On its target, a SpoIIAA-like protein from Cytophagales, the antibody Fv covers a mostly helical surface with adjoining loops, where aromatic and aliphatic side chains lie among charged ones, chiefly acidic. All structures and binding outcomes here are predictions, with no measured affinities behind them.

Target sequence: MKNELKDQEGKVFFTLEYLQDKGIFYAAWFGSYLSVEQVKQGALLFLDEIASHSTSKLMNDNRQLEGVWDEANEWLATEWMPAVIVRGLKKFAHIYSPDLYARLSAEFMQDNSQQFPEGFDLRLFDNQEDAEKWLLSED

Starting Fv: VH: QITLKESGPTLVKPTQTLTLTCTVSGFSLTRHNVNWIRQPPGKALEWLGVIFRDDDKKYNAAFMSRLTITKDNSKNQVVLTMNNMDPVDTATYYCARISLNVKGFALDYWGQGTLVTVSS VL: DIQMTQSPSSLSASVGDRVTITCKASQDIFTRLAWYQQKPGKAPKLLIYDASYRATGVPDRFSGSGYGTDFTFTISSLQPEDIATYFCQQFNSLPITFGQGTKLEIK

Predicted complex (target, then binder):
């Protein structure tokens, strides 16, 4: 099942799909310079959806996203990460954007995730194949 | 205190391979991305490449065929290897890190640089 | 690659003068531009980031402005210690590219 979030002009900026054959949530982001509220909407949708699935794995795909989104990182660290850890997330594979500012925003998010040593493991990848391979591994 | 320090040979013969080491202190290579940049005498700065915290690398296309950047996070070292040196590669070589500033990103700390001369 | 064209290439001014240096990008870089000071024999020092913000410890006499392709760096009242070469640099996309520099001398 695939969920979509659209901006006020009807353009999709976030999709979330459960890959049942692999046991992985697949999230993808689209557009430029997403607002803090748009980032929160997507993150909260995943938070709601993970509660009804028996998985601990998220693939987050920023390859179609550009522009800085670091302004959302404080909320992600203080509100979203604690909540998603309680909901059982263990592995977060981030496929980073070719856009430098979007990629650097993800690096700051990774730094914040390391404040939760018993929580989840956030790793950065440049392609979907390596991200998926890591998510399906036992480590 | 944040520091970067370049070390390696100051004289290299044409066709030889240059290896430079950037030793960092006061920050972690698991958190910060480090660049190599050079400045030929009297000329503009030239960006050579970057190594990211996750070991991904991006190189300037003009140097990509002969340039390798590696690192050892536990030793706080970033290593530049440049093959087939030519007299036109004579320059001061710098390492510099990318800042983690909410308002923007810049090269906030640089090493002092090391002059590498390529001549017979 | 984004080319950064800086002008003038050199400049002489007196202590107390207002100095202006410009930098033009070959394509839109929004505000993703930094200015550096490089004194003879030294590494560059960051002065301005994101076109207009002063780095920590940089005196108020240094300022920057601009958006898109045209950027200006200003020293409001030149001091003797400001003898240096000044570079702009874009951080919009890789490869990172620099202006050719403006050599500033005191009359």
């Amino acid at each position: 099942m695939k969920n979509e979030l659209k901006d006020q002009e009807g353009k999709v900026f976030f999709t979330l799909e459960y890959l049942q054959d692999k046991g992985i949530f697949y999230a993808a982001w689209f557009g430029s310079y997403l607002s803090v509220e748009q980032v929160k909407q997507g993150a909260l949708l995943f938070l709601d959806e993970i509660a009804s699935h028996s998985t601990s794995k998220l693939m987050n795909d920023n390859r179609q996203l550009e522009g800085v989104w670091d302004e959302a990182n404080e909320w992600l660290a203080t509100e979203w990460m604690p909540a998603v850890i309680v909901r059982g997330l263990k592995k977060f594979a981030h496929i980073y954007s070719p856009d430098l500012y979007a990629r650097l925003s993800a690096e700051f998010m990774q730094d914040n995730s390391q404040q939760f040593p018993e929580g989840f493991d956030l790793r950065l990848f440049d392609n979907q194949e390596d991200a998926e391979k890591w998510l399906l591994s036992e480590d | 205190q944040i520091t970067l320090k370049e070390s390696g040979p100051t004289l290299v013969k044409p066709t030889q391979t240059l290896t430079l080491t950037c030793t960092v202190s006061g920050f972690s290579l698991t958190r910060h991305n480090v660049n190599w940049i050079r400045q030929p005498p009297g000329k503009a700065l030239e960006w050579l490449g970057v190594i990211f915290r996750d070991d991904d690398k991006k190189y300037n296309a003009a140097f990509m065929s002969r340039l390798t950047i590696t690192k050892d996070n536990s030793k706080n070292q970033v290593v530049l290897t440049m093959n087939n040196m030519d007299p036109v590669d004579t320059a001061t070589y710098y390492c510099a890190r990318i800042s983690l500033n909410v308002k923007g990103f810049a090269l906030d700390y640089w090493g002092q640089g090391t002059l590498v001369t390529v001549s017979s | 690659d984004i080319q950064m064209t800086q002008s003038p290439s050199s400049l002489s001014a007196s202590v107390g003068d207002r100095v202006t240096i410009t930098c033009k990008a070959s394509q839109d870089i929004f505000t993703r531009l930094a200015w550096y000071q490089q004194k003879p024999g030294k590494a560059p020092k960051l002065l301005i980031y994101d076109a207009s913000y002063r780095a920590t410890g940089v005196p108020d006499r240094f300022s920057g402005s601009g958006y898109g392709t045209d950027f200006t760096f200003t020293i409001s009242s030149l001091q003797p210690e400001d003898i240096a070469t000044y570079f702009c640099q874009q951080f919009n996309s890789l490869p990172i590219t620099f202006g050719q520099g403006t050599k500033l001398e005191i009359k």

Heavy- and light-chain residues carry the prefixes H: and L:, and target residues have none. Numbering is sequential along each chain. Each mutant is built on, and compared with, the best design so far, called the parent sequence.

## Mutant 1: two arginines

H:R31Y and H:R53T remove positive charges from CDR-H1 and CDR-H2. The starting Fv has no reliable pose, so the arginines' partners are unknown. The mutant is predicted to bind worse, and its own placement is too uncertain to show why.

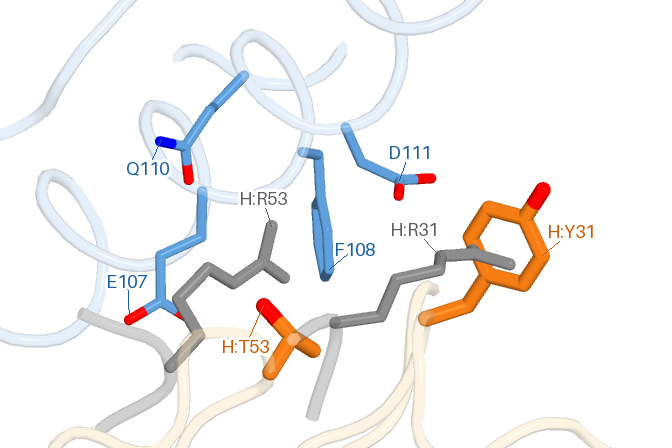
H:R53T and H:R31Y with target E107, F108, Q110 and D111, showing old side chains in gray, new ones in orange and target residues in blue. Throughout, dashed lines are the polar contacts of just the one model drawn; a bond that most other predictions lack is treated as absent in the text.

## Mutant 2: added glutamates

H:F52E and H:G104E put acids in place of a CDR-H2 ring and a CDR-H3 glycine. The calculation disfavors the pair. No dependable pose emerges, so repulsion from the acidic target is only a conjecture.

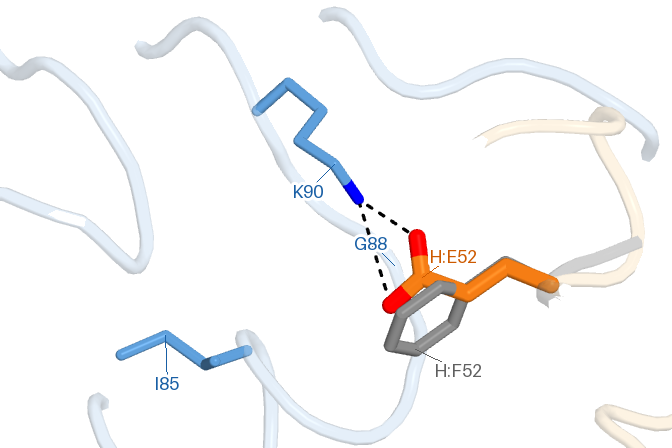
H:F52E with target I85, G88 and K90, the old binder laid onto the new pose.

## Mutant 3: the arginines again

H:R31L and H:R53E make one arginine site hydrophobic and reverse the other's charge. This mutant underperforms in silico. Its pose is unresolved, though lost positive charge may again matter.

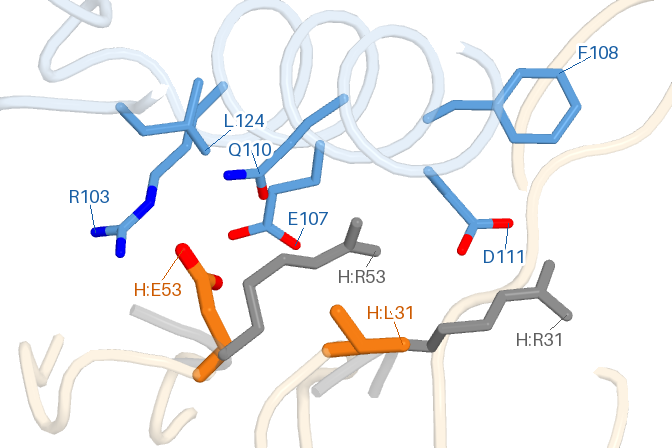
H:R53E and H:R31L with target residues including R103, E107 and D111.

## Mutant 4: hydrophobic replacements

H:F105L trims a CDR-H3 ring, while L:R32M and L:N92W make CDR-L1 and CDR-L3 less polar. By the model, binding is less likely, and there are no trustworthy contacts to explain it.

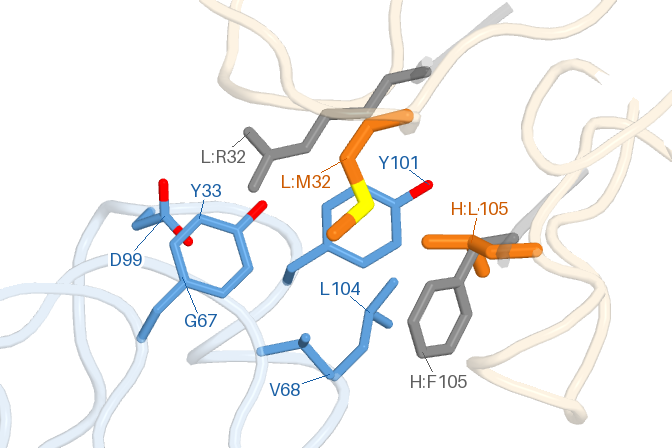
L:R32M and H:F105L with target residues including Y33, Y101 and L104.

## Mutant 5: histidine and leucine

H:R53H introduces a shorter, mostly neutral side chain, and L:F91L removes a ring from CDR-L3. Predicted binding is worse, and the uncertain geometry leaves the cause open.

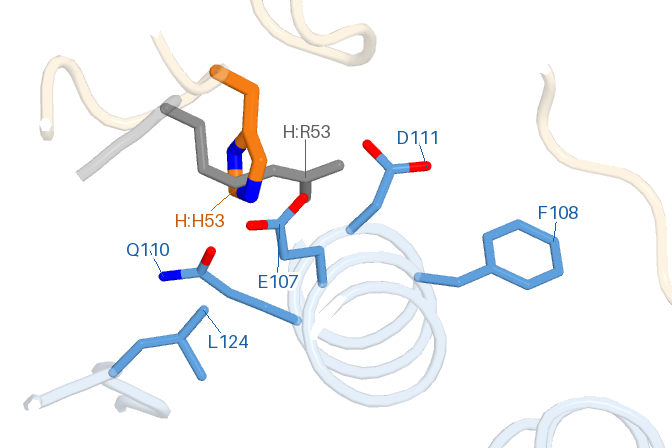
H:R53H with target residues including E107, Q110 and D111.

## Mutant 6: neighbors in CDR-H2

H:F52L and H:R53K preserve hydrophobicity and charge but alter shape. The mutant is disfavored by the calculation, again without a settled pose. The starting Fv remains the parent sequence.

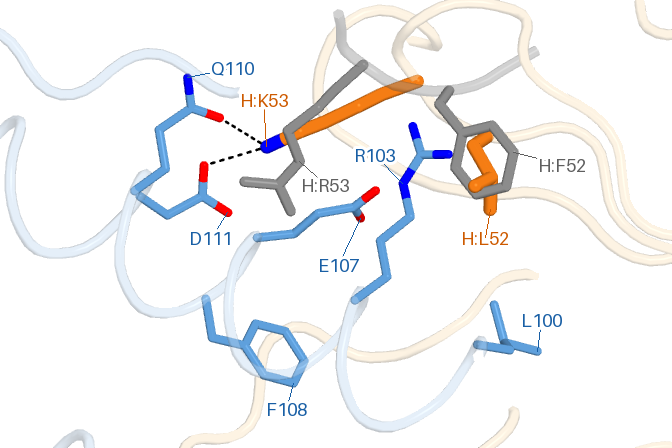
H:R53K and H:F52L with target residues including L100, R103, E107 and D111.

## Mutant 7: basic residues in CDR-H3

H:L100K and H:G104R add positive charge at positions with no known partners. The mutant outperforms the start in silico and becomes the parent sequence. A defined pose appears, in which H:K100 forms a salt bridge with D111, while H:R104 makes no lasting target contact. Charge complementarity is a plausible cause, though neither replacement is tested alone.

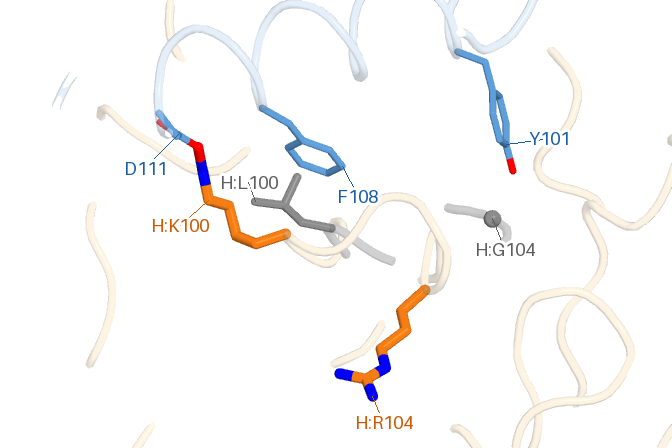
H:L100K and H:G104R with target Y101, F108 and D111.

## Mutant 8: proline and isoleucine

H:V102P replaces a valine resting against D70 and F108, and L:F91I a ring lying on L100 and Y101. The mutant is predicted to bind far better, and both replacements are carried forward.

H:P102 keeps the valine's partners, while L:I91 meets L100 and L104. Elsewhere, H:K103 gains a salt bridge to E71, H:F105 reaches S105, and L:N92 forms a backbone hydrogen bond with L100, although L:R32 loses Y33. Proline may stiffen CDR-H3 and isoleucine may fit the target's leucines more closely, but their contributions cannot be separated.

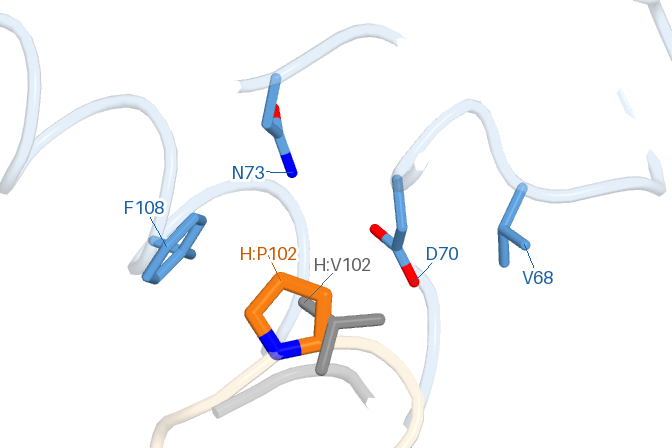
H:V102P with target V68, D70, N73 and F108.

## Mutant 9: CDR-H3 and CDR-L3

H:P102L alters the contact with D70 and F108, H:F105I the ring against Y101, L104 and S105, and L:N92D a residue whose backbone bonds to L100 and Y101. The calculation disfavors this combination.

H:L102 additionally reaches L104 and S105, but H:I105 loses S105, L:D92 loses the backbone bonds, and the bridge from H:K103 to E71 disappears. An aspartate near D99 may be repelled, loosening CDR-L3.

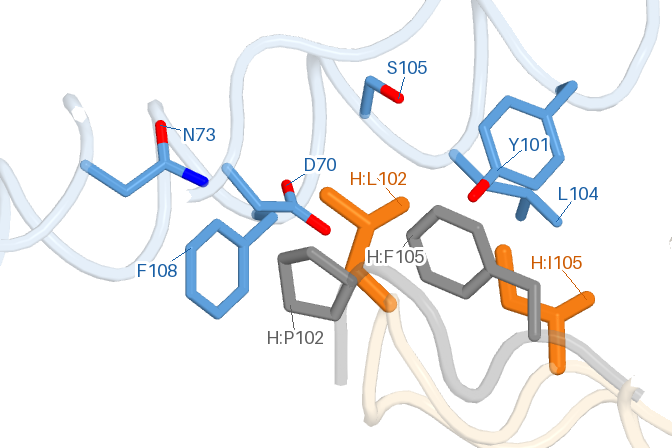
H:P102L and H:F105I with target residues including D70, Y101, L104 and F108.

## Mutant 10: small hydroxyl side chains

H:R31S shortens a residue that only grazes D111 and Q114, and H:N101T changes one that brushes F108. Predicted binding is about the same, and the parent sequence stays. H:S31 has no stable partner and H:T101 still skims F108, suggesting that both positions are peripheral.

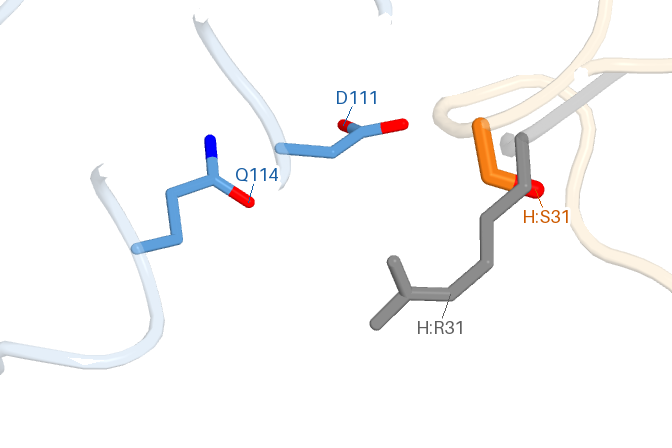
H:R31S with target D111 and Q114.

## Mutant 11: aspartate and valine

H:F52D replaces the ring lying against L100 and R103, and H:P102V restores valine beside D70 and F108. The mutant is far less likely to bind, by the model, and can no longer be placed reliably. Lost nonpolar contact and a more flexible CDR-H3 could both contribute.

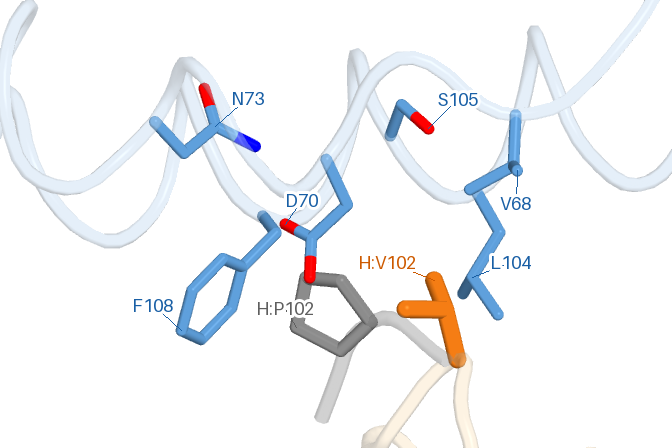
H:P102V with target residues including D70, L104 and F108.

## Mutant 12: alanine and arginine

H:D56A removes an acid salt-bridged to R103, and L:N92R changes the residue backbone-bonded to L100 and Y101. In silico, the mutant underperforms by a wide margin.

H:A56 only brushes Y96 and R103, L:R92 retains just a glancing contact with Y101, and H:F105 leaves S105. Making the binder more positive is apparently not enough, perhaps because R103 needs an acidic partner.

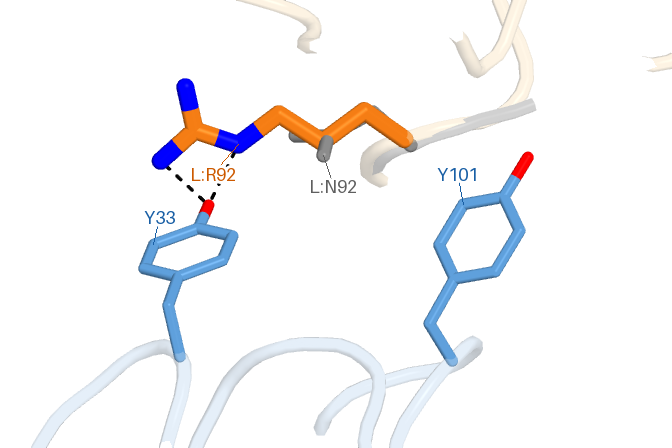
L:N92R with target Y33 and Y101, the old binder overlaid on the new pose.

## Mutant 13: the light-chain loops

L:F30Y changes a ring touching Y33 and E66, L:R32H a side chain against Y101, and L:N92K the backbone partner of L100 and Y101. The calculation favors this mutant, which becomes the parent sequence.

L:K92 keeps the backbone bonds and adds salt bridges to E66 and D99. L:H32 stays on Y101 and hydrogen-bonds to Y33, L:Y30 retains only Y33, and H:K103 settles against E71. Lysine seems to suit this acidic site, although all three replacements share the result.

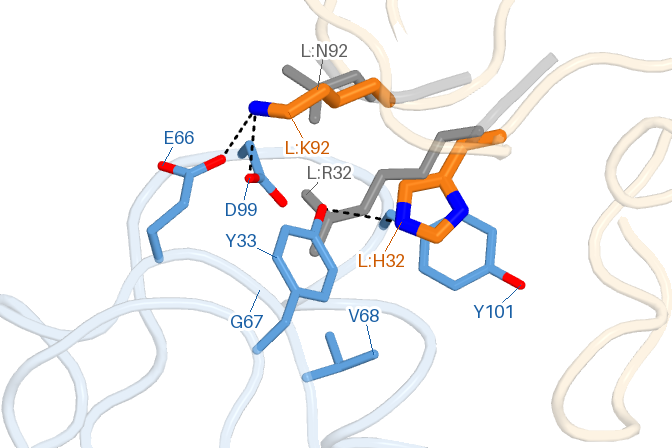
L:N92K and L:R32H with target residues including Y33, E66, D99 and Y101.

## Mutant 14: asparagine and tyrosine

H:F52N puts an amide in place of the ring on L100 and R103, and L:H32Y enlarges the partner of Y33 and Y101. Binding is predicted to be far worse.

L:Y32 keeps both partners, but H:N52 loses L100 and the pose shifts. H:I98 leaves L104, and H:D56 approaches the like-charged D126. Poorer cover of the target's leucines may explain the decline.

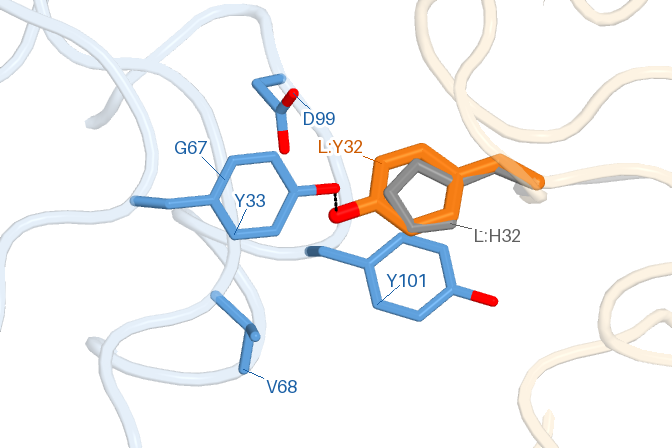
L:H32Y with target residues including Y33 and Y101, the old binder superposed on the new pose.

## Mutant 15: the heavy-chain loops

H:R31Q replaces an arginine now bonded to D111 and Q114, H:F52W enlarges the ring on L100 and R103, and H:P102K replaces the proline on D70 and F108. The mutant is strongly disfavored by the calculation.

H:W52 keeps its partners, but H:Q31 holds none and H:K102 touches only F108. H:D56 loses R103 and nears D126, which pairs with H:K58. The bulkier ring may displace CDR-H2, while losing proline may relax CDR-H3.

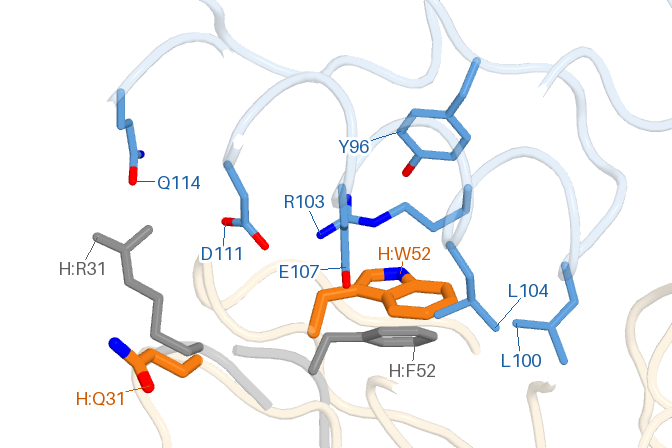
H:F52W and H:R31Q with target residues including L100, R103, D111 and Q114.

## Mutant 16: larger polar side chains

H:N33H changes a hydrogen-bond partner of E107, H:K103R the lysine paired with E71, and L:H32R the histidine on Y33 and Y101. By the model, this mutant is much less likely to bind.

The hydrogen bonds survive, but H:R103 bridges to D70 instead of E71, H:P102 moves from F108 to L104, and H:I98 loses L104. Added bulk may disturb the fit, though other contacts form and the size of the drop is not clearly explained.

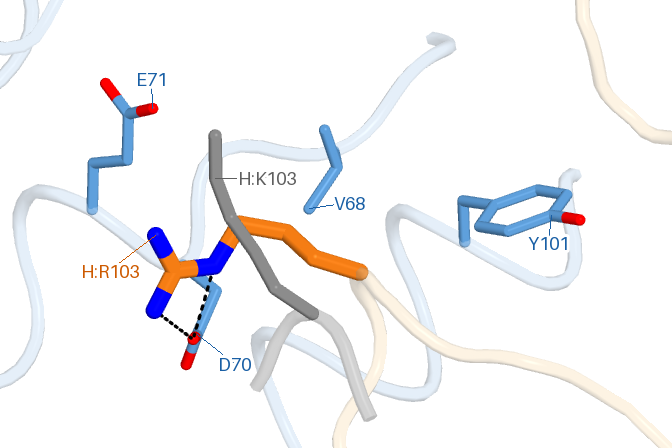
H:K103R with target V68, D70, E71 and Y101.

## What the target favors

The best design is mutant 13, which is predicted to bind far better than the start and has a confidently modelled interface. It carries H:L100K, H:V102P, H:G104R, L:F30Y, L:R32H, L:F91I and L:N92K.

Final Fv: VH: QITLKESGPTLVKPTQTLTLTCTVSGFSLTRHNVNWIRQPPGKALEWLGVIFRDDDKKYNAAFMSRLTITKDNSKNQVVLTMNNMDPVDTATYYCARISKNPKRFALDYWGQGTLVTVSS VL: DIQMTQSPSSLSASVGDRVTITCKASQDIYTHLAWYQQKPGKAPKLLIYDASYRATGVPDRFSGSGYGTDFTFTISSLQPEDIATYFCQQIKSLPITFGQGTKLEIK

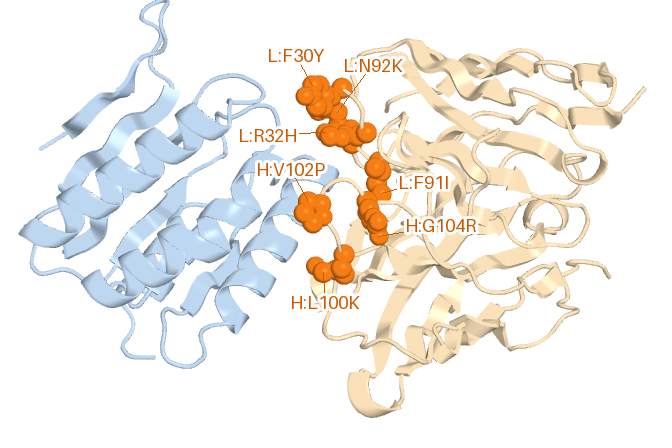
The final complex, with the target pale blue, the binder pale orange and side chains that differ from the start as orange spheres.

Because replacements always come in groups, individual preferences are inferences. The predictions favor a nonpolar center, with H:F52, H:I98, H:P102, H:F105, L:I91, L:L94 and L:I96 covering the target's L100, Y101, L104 and F108. Around it they favor locally matched charges: H:R53 and H:K100 at D111, H:K103 at E71, L:K92 at E66 and D99, and the acids H:D54 and H:D56 at R103. Compact hydrogen-bonding residues, H:N33 at E107 and L:H32 at Y33, complete the interface.

The calculation disfavors combinations that replace H:F52, H:R53 or H:P102, remove the charge of H:D56, enlarge L:H32, or break the backbone bonds at L:92. In the model, this surface rewards a close hydrophobic fit and charges placed beside specific partners.